# Editing an antibody Fv against a histidine kinase domain protein

The target is a histidine kinase dimerization/phospho-acceptor domain-containing protein from *Ruminococcus gnavus*.

Target sequence: MGHIDELNKQRQHFFATASHELKTPITIIKGQVESMIMEIGRYKDTRRILPETLKEIENMEQLVKEILSISKLEMNTTQYGTPLLVPNWG

Starting Fv, with each chain numbered sequentially: VH: QVQLQQSGPGLVKPSQTLSLTCAISGDSITSSLTAWNWIRQSPSRGLEWLGRIFYDGEWDNDYALSVKSRITINPDTSKNQFSLQLNSVTPEDTAVYYCARIAIESGTVQVIWGQGTLVTVSS VL: DIQMTQSPSSLSASVGDRVTITCRASQTIGFKLAWYQQKPGKAPKLLIYAISTLLSGVPSRFSGSGSGTDFTLTISSLQPEDFATYYCQQVKPPSTFGQGTKVEIK

Predicted structure:
């Protein structure tokens, strides 16, 4: 009974942390795109900015791969009846 | 939060210079991804964007073609203000003048307006 | 510069009506289009930027669409507080506004 409550807390923490980690690069990319639309400062020259946006997309891609790797480990542990939802995050 | 307070005379004689000031509180005039705009509105011409300035390591500006020969927008970083000067005014320059902050913050566009100043150009 | 032409200049509608306002640019402007609402005696209020992105706090009955040179603001079910004048703006410097569309409630 206390074990089930602990597993639910660990699962909620994992999803909250993953959601937060994904929100950051989304906000950066969105702000870069909005700045290019508004042509503010260095964002007038999209050729120089697009590589920075691509780097943020690559960072987000790497984060998604990391999240999926943790999710795969959770799924394997669940098959053996002892799910562990303690991610690398904490 | 961020507020814009306008000041300046409401009556200007033809051929003189219209001069307005916009004071900024709650933000710095050199904030990144932020443009400081002047926009005016009259019954006959509607909303008109006049120009903007922004800081990106140096000051830059963009002006509307209709006023480009007569307009100057200047920052005053020591007072955290920016100004509008419009030379050689005519009655067609009679309008409500707004300053506006247009910024990209946290992945969204924000627009904050000053209170507006009616400027009448008349003898 | 880029001219923005709104249609209609004014309209009258009842509460609950679907209202559409169109805006045409004299050349293509990409995603560089915004919509503003203005009530008498007040500064304009940004509703939508980048054609279709609603600002936080803007009711979901407002939507924007279009591409190239032709853009539309839609109010799906007009409310009494939507009585106002609406402006489109192309945001590429030098920026220009449409002439406005006054929405009056019958």
């Amino acid at each position: 009974m206390g074990h089930i409550d602990e597993l639910n807390k660990q699962r909620q923490h994992f999803f909250a942390t993953a959601s937060h980690e994904l929100k950051t690069p989304i906000t950066i990319i969105k702000g870069q795109v909005e700045s290019m639309i508004m042509e503010i400062g260095r964002y007038k020259d999209t050729r120089r900015i697009l590589p920075e946006t691509l780097k943020e997309i690559e960072n987000m891609e790497q984060l998604v791969k990391e999240i999926l790797s943790i999710s795969k480990l959770e799924m394997n542990t669940t098959q053996y009846g002892t799910p562990l939802l303690v991610p690398n995050w904490g | 939060q961020v507020q814009l307070q306008q000041s300046g005379p409401g009556l200007v004689k033809p051929s003189q210079t219209l001069s307005l000031t916009c004071a900024i509180s709650g933000d710095s005039i050199t904030s990144s991804l932020t443009a400081w705009n002047w926009i005016r509105q009259s019954p006959s011409r509607g909303l008109e964007w006049l120009g903007r300035i922004f800081y990106d390591g140096e000051w830059d500006n963009d002006y509307a073609l209709s006023v480009k020969s007569r307009i100057t927008i200047n920052p005053d970083t020591s007072k955290n203000q920016f100004s509008l000067q419009l030379n050689s005014v005519t009655p067609e320059d009679t309008a409500v003048y707004y300053c506006a902050r247009i910024a990209i913050e946290s992945g969204t566009v924000q627009v904050i307006w000053g209170q507006g100043t009616l400027v009448t150009v008349s003898s | 510069d880029i001219q923005m032409t709104q249609s209609p200049s004014s309209l009258s509608a009842s509460v609950g009506d679907r209202v559409t306002i169109t805006c045409r640019a004299s050349q293509t402007i990409g995603f560089k289009l915004a919509w503003y609402q203005q009530k008498p005696g007040k500064a304009p209020k940004l509703l939508i930027y980048a054609i279709s992105t609603l600002l936080s706090g803007v009711p979901s009955r407002f939507s924007g669409s279009g591409s190239g040179t032709d853009f539309t603001l839609t109010i799906s079910s007009l409310q009494p507080e939507d009585f106002a004048t609406y402006y489109c703006q192309q945001v590429k410097p030098p920026s220009t506004f449409g002439q406005g569309t006054k929405v009056e409630i019958k």

Every structure and every effect on binding described here is a computed prediction, not a measurement.

## CDR-H3 and its neighboring loops

The first mutant, VH Gly107→Tyr in CDR-H3, comes out far behind the starting design in the prediction. The glycine's backbone hydrogen-bonds to target Lys30, whereas the tyrosine version has no reliable bound pose. A large ring may be hard to fit here. The starting design remains the baseline, the best design so far.

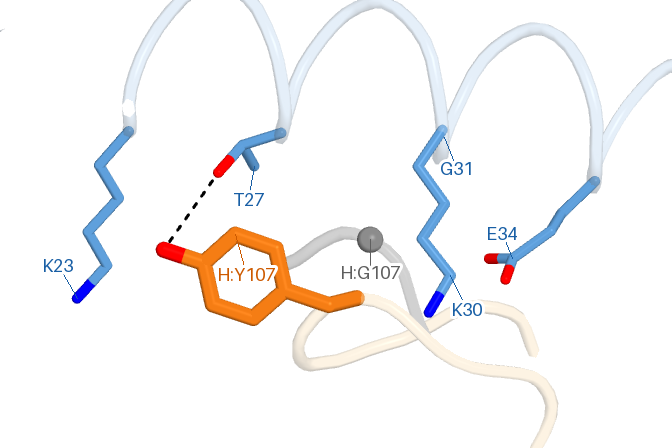
VH Gly107→Tyr near target Thr27, Lys30 and Glu34, with the old residue in gray, the new one in orange and the target's in blue. Only one of the repeated predictions is pictured each time, with dashes for its possible hydrogen bonds; the description keeps to bonds found in a majority of the models.

With VH Gly107→Glu, the modelled interaction gets much weaker. The pose is too uncertain to show what becomes of the bond to target Lys30, but a potential partner for the lysine's positive charge is evidently not enough.

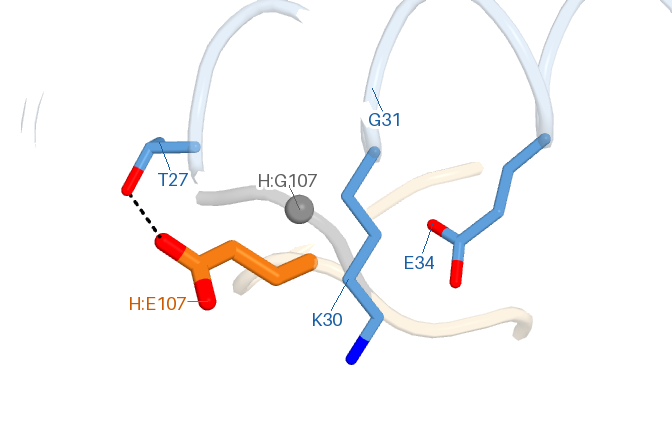
VH Gly107→Glu with target Thr27, Lys30, Gly31 and Glu34.

VL Phe31→Trp, in CDR-L1, is predicted to be harmless but brings no gain. Either ring rests against target Ile37, which suggests that the extra aromatic surface has little to do. Phenylalanine stays.

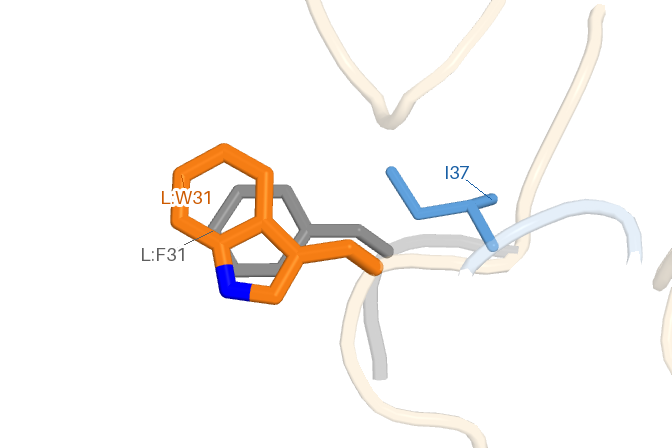
VL Phe31→Trp beside target Ile37.

VH Asp56→Tyr + VH Asp60→Ser + VL Ala50→Met is computed to be highly unfavorable. In the baseline's CDR-H2, VH Asp56 lies against target Gly41 and hydrogen-bonds to the backbone of target Arg42, while VH Asp60 forms a salt bridge with target Lys44. VL Ala50, in CDR-L2, only grazes target Ile37. Removing acids from a basic patch is a plausible cost, but the mutant cannot be placed with confidence and no edit can be singled out.

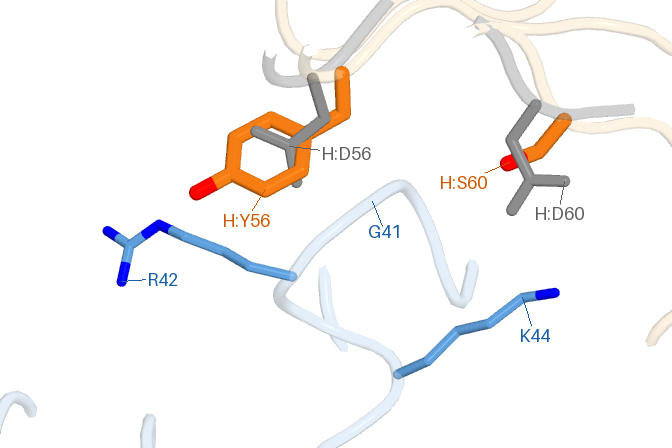
VH Asp56→Tyr + VH Asp60→Ser with target Gly41, Arg42 and Lys44.

VH Gly107→Gln is predicted to destabilize the complex severely. No dependable pose emerges in which to check the bond to target Lys30. Since glutamine is a neutral counterpart of glutamate, charge alone is unlikely to be the problem here.

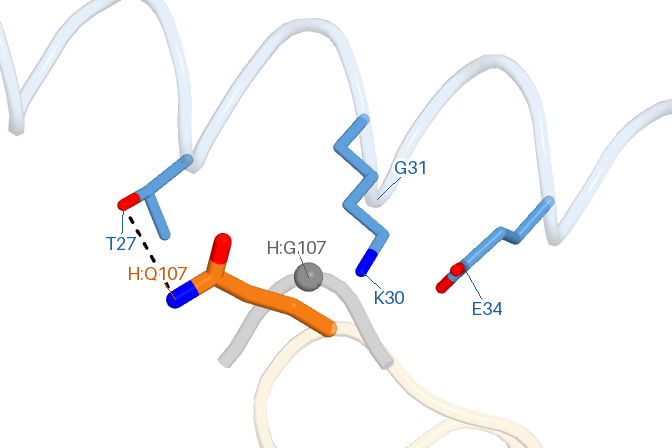
VH Gly107→Gln near target Thr27, Lys30 and Glu34.

In CDR-L1, VL Lys32→Asp makes the modelled interaction far weaker. The lysine lies along target Ile37 and Glu39 and forms a salt bridge with the latter. Aspartate is shorter and probably repels that glutamate, although the mutant's placement is too uncertain to confirm this.

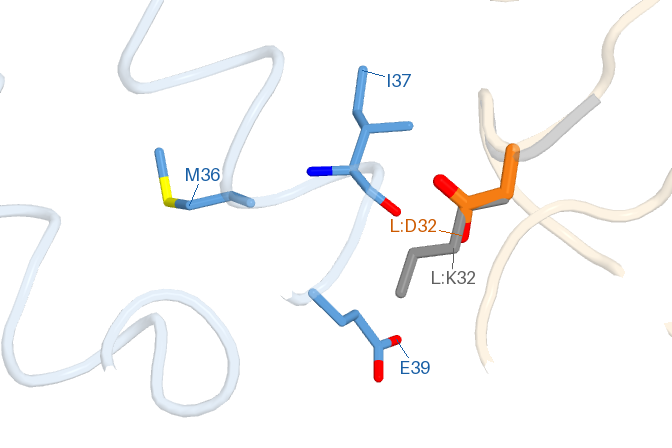
VL Lys32→Asp, laid onto the baseline's pose, with target Met36, Ile37 and Glu39.

VH Gly107→Thr falls far behind in the prediction and has no convincing pose. Even a modest side chain is poorly tolerated, so the loop may rely on glycine's small size or backbone freedom as it passes target Lys30.

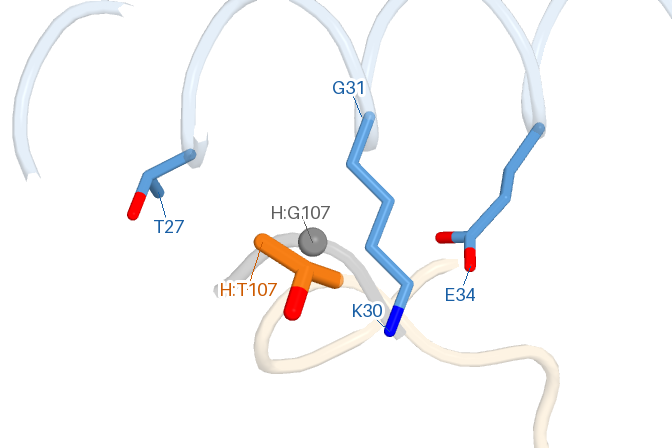
VH Gly107→Thr near target Thr27, Lys30 and Glu34.

## The VH loops along target Thr27 to Lys44

VH Arg52→Tyr + VH Ser106→Thr + VH Gly107→Trp is predicted to be very harmful. In the baseline, VH Arg52 of CDR-H2 hydrogen-bonds to the backbone of target Met38 and Glu39, despite the like charge of target Lys44 nearby. VH Ser106 just brushes target Thr27. The mutant's contacts are uncertain, and replacing the glycine could by itself account for the drop.

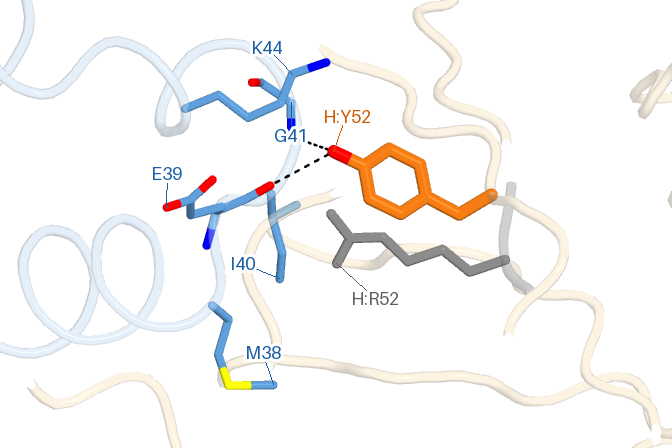
VH Arg52→Tyr with target Met38, Glu39 and Lys44.

VH Phe54→Met + VH Ile104→Val + VH Thr108→Tyr comes out about level in the prediction and is not kept. Methionine covers target Ile40, Gly41 and Lys44 as phenylalanine does. Valine retains target Gly31, Glu34 and Ser35 but no longer reaches Met38, which VH Val109 now contacts. The hydrogen bond from VH position 108 to target Glu34 survives, as it uses the binder's backbone. Elsewhere, VH Arg52 loses its bond to target Met38 and VL Lys32 gains one to the backbone of target Met36, so small changes may cancel.

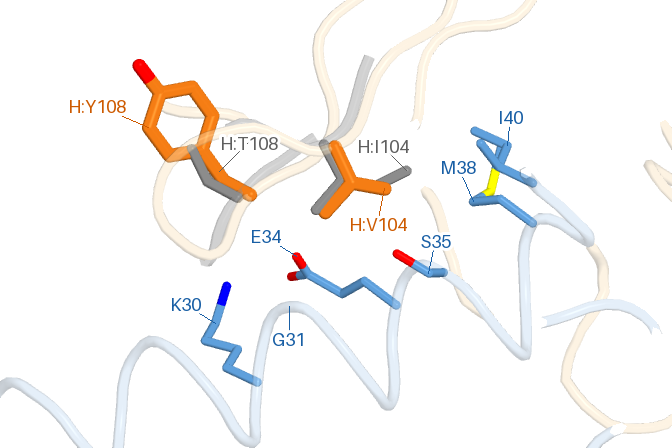
VH Ile104→Val + VH Thr108→Tyr with target Gly31, Glu34, Ser35 and Met38.

VH Leu33→Phe, in CDR-H1, is computed to be strongly unfavorable. Leucine sits against target Tyr43. A rigid, larger ring may crowd that spot, but there is no trustworthy pose to show it.

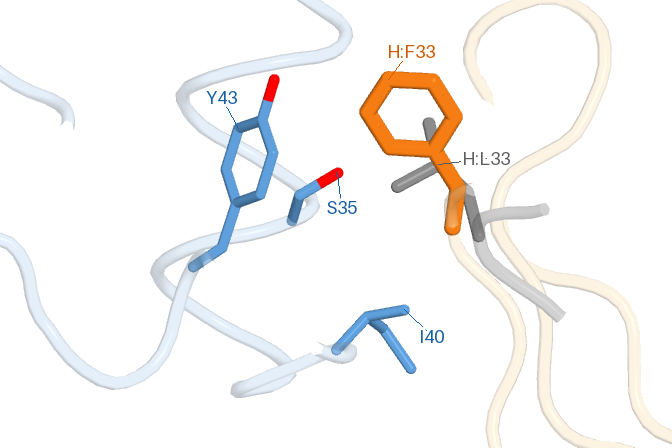
VH Leu33→Phe with target Ser35, Ile40 and Tyr43.

With VH Arg52→Leu + VH Ile104→Phe + VH Ser106→Asn, the modelled interaction weakens sharply. Leucine cannot make arginine's hydrogen bonds to the target backbone, and phenylalanine adds bulk where isoleucine fits against the target helix from Gly31 to Met38. Either could matter, but the mutant's pose is unresolved.

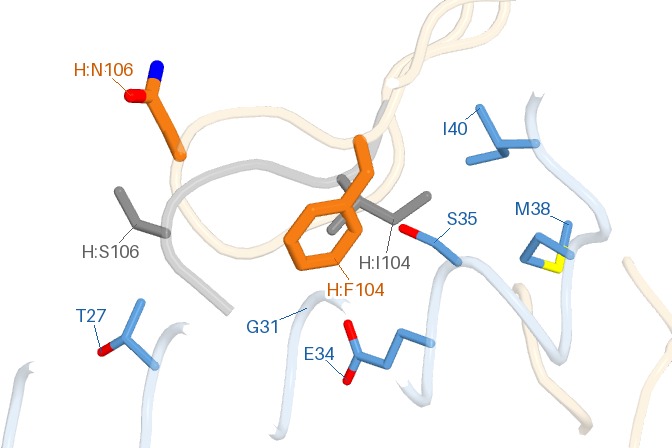
VH Ile104→Phe + VH Ser106→Asn with target Thr27, Gly31, Glu34 and Met38.

VH Phe54→Asp, in CDR-H2, is predicted to stabilize the complex and becomes the baseline. It trades the ring's packing on target Ile40, Gly41 and Lys44 for a salt bridge with Lys44, which already pairs with VH Asp60 and VH Asp62. VH Ala35 also gains contact with target Ile40, and VH Val109 with target Met38. This basic stretch seems to accept a hydrophobic neighbor but prefer a small acid.

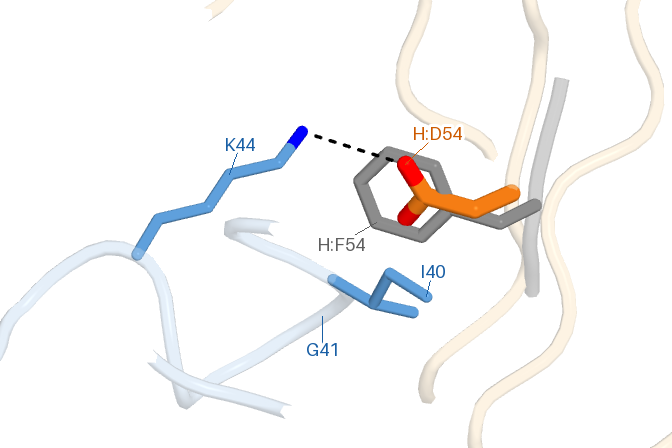
VH Phe54→Asp with target Ile40, Gly41 and Lys44.

VH Leu33→Gln comes out ahead in the prediction and is carried forward. Glutamine keeps the contact with target Tyr43 and adds a hydrogen bond to target Ser35, while VH Asp54 settles against target Ile40. Unlike phenylalanine, it is slim and flexible with a polar tip, which probably suits a site lined with hydroxyl groups.

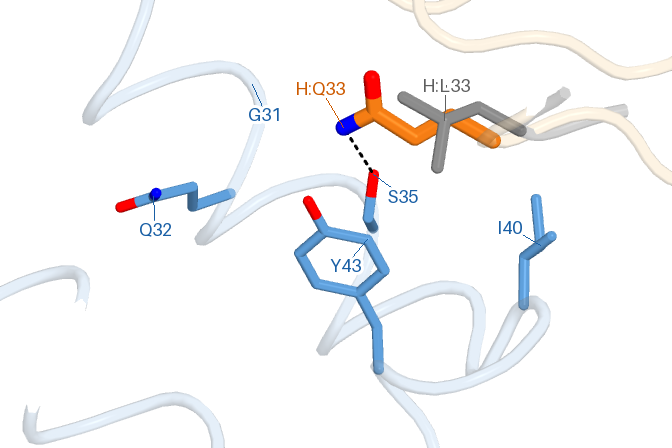
VH Leu33→Gln with target Gly31, Ser35, Ile40 and Tyr43.

## Around target Met38 and the loop beyond it

VH Thr34→Asp + VH Ile104→Pro + VL Phe31→Tyr is predicted to destabilize the complex greatly. In this baseline, VH Thr34 and VL Phe31 make only glancing contact with target Ile40 and Ile37, respectively, while VH Ile104 lies on the target helix. Proline could remove that packing and bend CDR-H3, but with combined edits and no credible pose, the cause stays open.

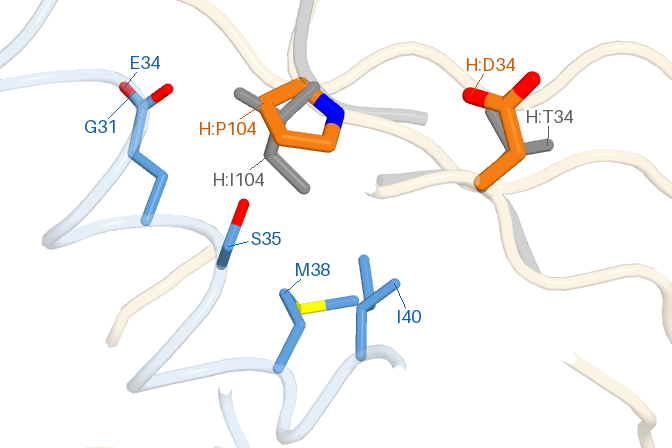
VH Ile104→Pro + VH Thr34→Asp with target Glu34, Ser35, Met38 and Ile40.

With VH Asp56→Glu + VH Ile102→Leu + VL Pro93→Gln, the modelled interaction gets stronger, and all three edits join the baseline. The longer acid at VH 56 exchanges a hydrogen bond to the backbone of target Arg42 for a salt bridge with its side chain, and also reaches target Tyr43. In CDR-H3, VH Leu102 packs against target Met38, where isoleucine only skimmed target Ile40. In CDR-L3, VL Gln93 keeps proline's contact with target Glu39, adds a hydrogen bond to it from its own backbone, and touches target Lys44.

The surroundings shift too. VH Gln33 hydrogen-bonds to target Tyr43, VL Tyr49 meets target Met38 and VL Val91 meets target Ile37. Meanwhile VH Asp54 loses its salt bridge, and VH Ala35 and VH Ile104 give up some packing. The gain cannot be assigned to any one edit.

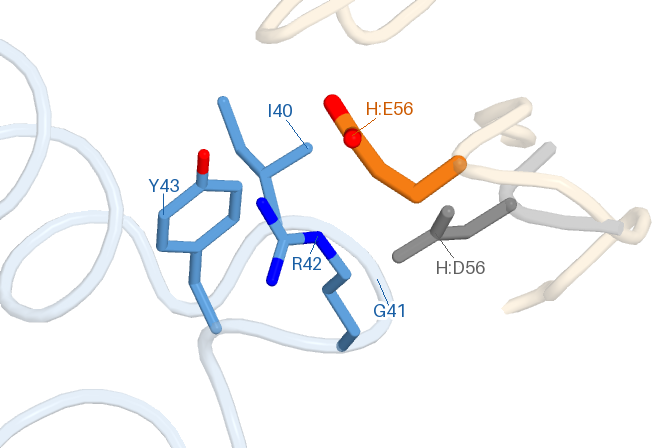
VH Asp56→Glu with target Gly41, Arg42 and Tyr43.

VH Ala35→Leu + VH Arg52→Met + VH Gly107→Glu is computed to be very unfavorable. Leucine, in CDR-H1, makes fuller contact with target Ile40, and glutamate preserves the backbone bond to target Lys30. Methionine, however, loses arginine's hydrogen bonds and hardly reaches target Glu39. The salt bridges from VH Glu56 to target Arg42 and from VH Asp62 to target Lys44 also disappear. These losses may outweigh the new packing, though the glycine edit was already very costly alone.

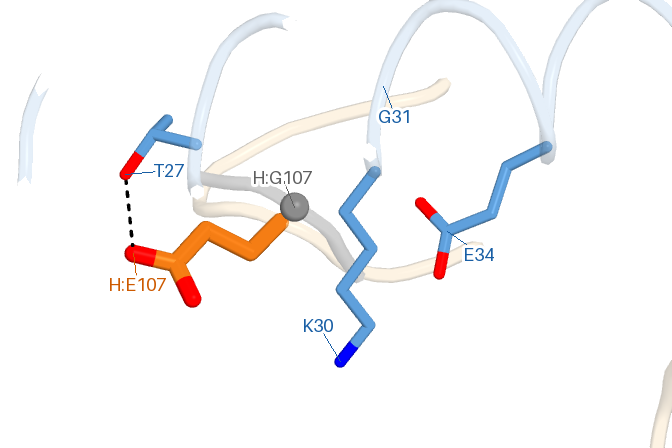
VH Gly107→Glu near target Thr27, Lys30, Gly31 and Glu34.

VH Leu102→Tyr is predicted to be harmful, so leucine stays. Tyrosine still touches target Met38, but VH Val109 and VL Tyr49 no longer do, and VL Gln93 loses target Lys44. The bigger ring appears to displace its neighbors from the methionine.

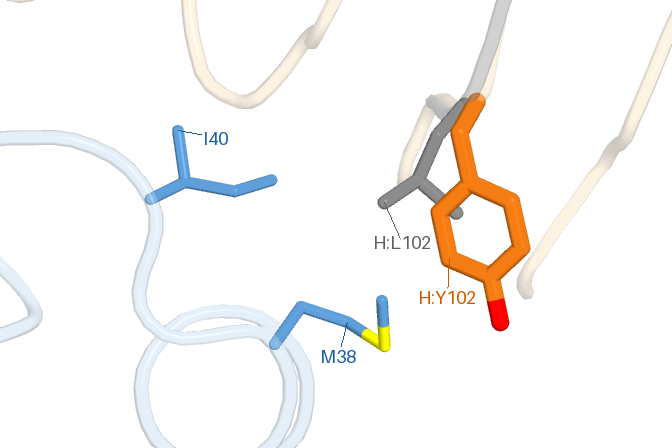
VH Leu102→Tyr with target Met38 and Ile40.

## The whole interface

The best design carries VH Leu33→Gln + VH Phe54→Asp + VH Asp56→Glu + VH Ile102→Leu + VL Pro93→Gln. It comes out far ahead of the start in the prediction, and its interface is modelled with moderate confidence.

Final sequence: VH: QVQLQQSGPGLVKPSQTLSLTCAISGDSITSSQTAWNWIRQSPSRGLEWLGRIDYEGEWDNDYALSVKSRITINPDTSKNQFSLQLNSVTPEDTAVYYCARLAIESGTVQVIWGQGTLVTVSS VL: DIQMTQSPSSLSASVGDRVTITCRASQTIGFKLAWYQQKPGKAPKLLIYAISTLLSGVPSRFSGSGSGTDFTLTISSLQPEDFATYYCQQVKQPSTFGQGTKVEIK

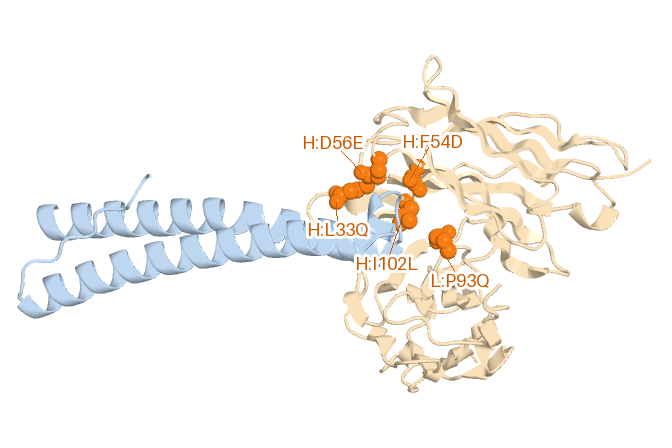
The final complex, with the target in pale blue, the binder in pale orange and the side chains that differ from the start as orange spheres.

Opposite the target's basic residues, the predictions favor acids: VH Glu56 for target Arg42, VH Asp60 and VH Asp62 for target Lys44, and VH Asp54 nearby, which in the final model hydrogen-bonds to the backbone of target Gly41. Target Glu39 is served by the positive charge of VL Lys32 and by hydrogen bonds from VH Arg52 and VL Gln93. At VH 33, a flexible polar side chain suits target Ser35 and Tyr43.

Along the target helix, the predictions favor medium-sized aliphatic side chains at VH 102, 104 and 109, sharing target Glu34 and Met38 with VL Tyr49, and glycine at VH 107 beside target Lys30. They argue against replacing that glycine, putting an acid at VL 32, or placing aromatic rings at VH 33 or VH 102. Replacing VH Arg52 also looks risky, though it is only tested alongside other edits.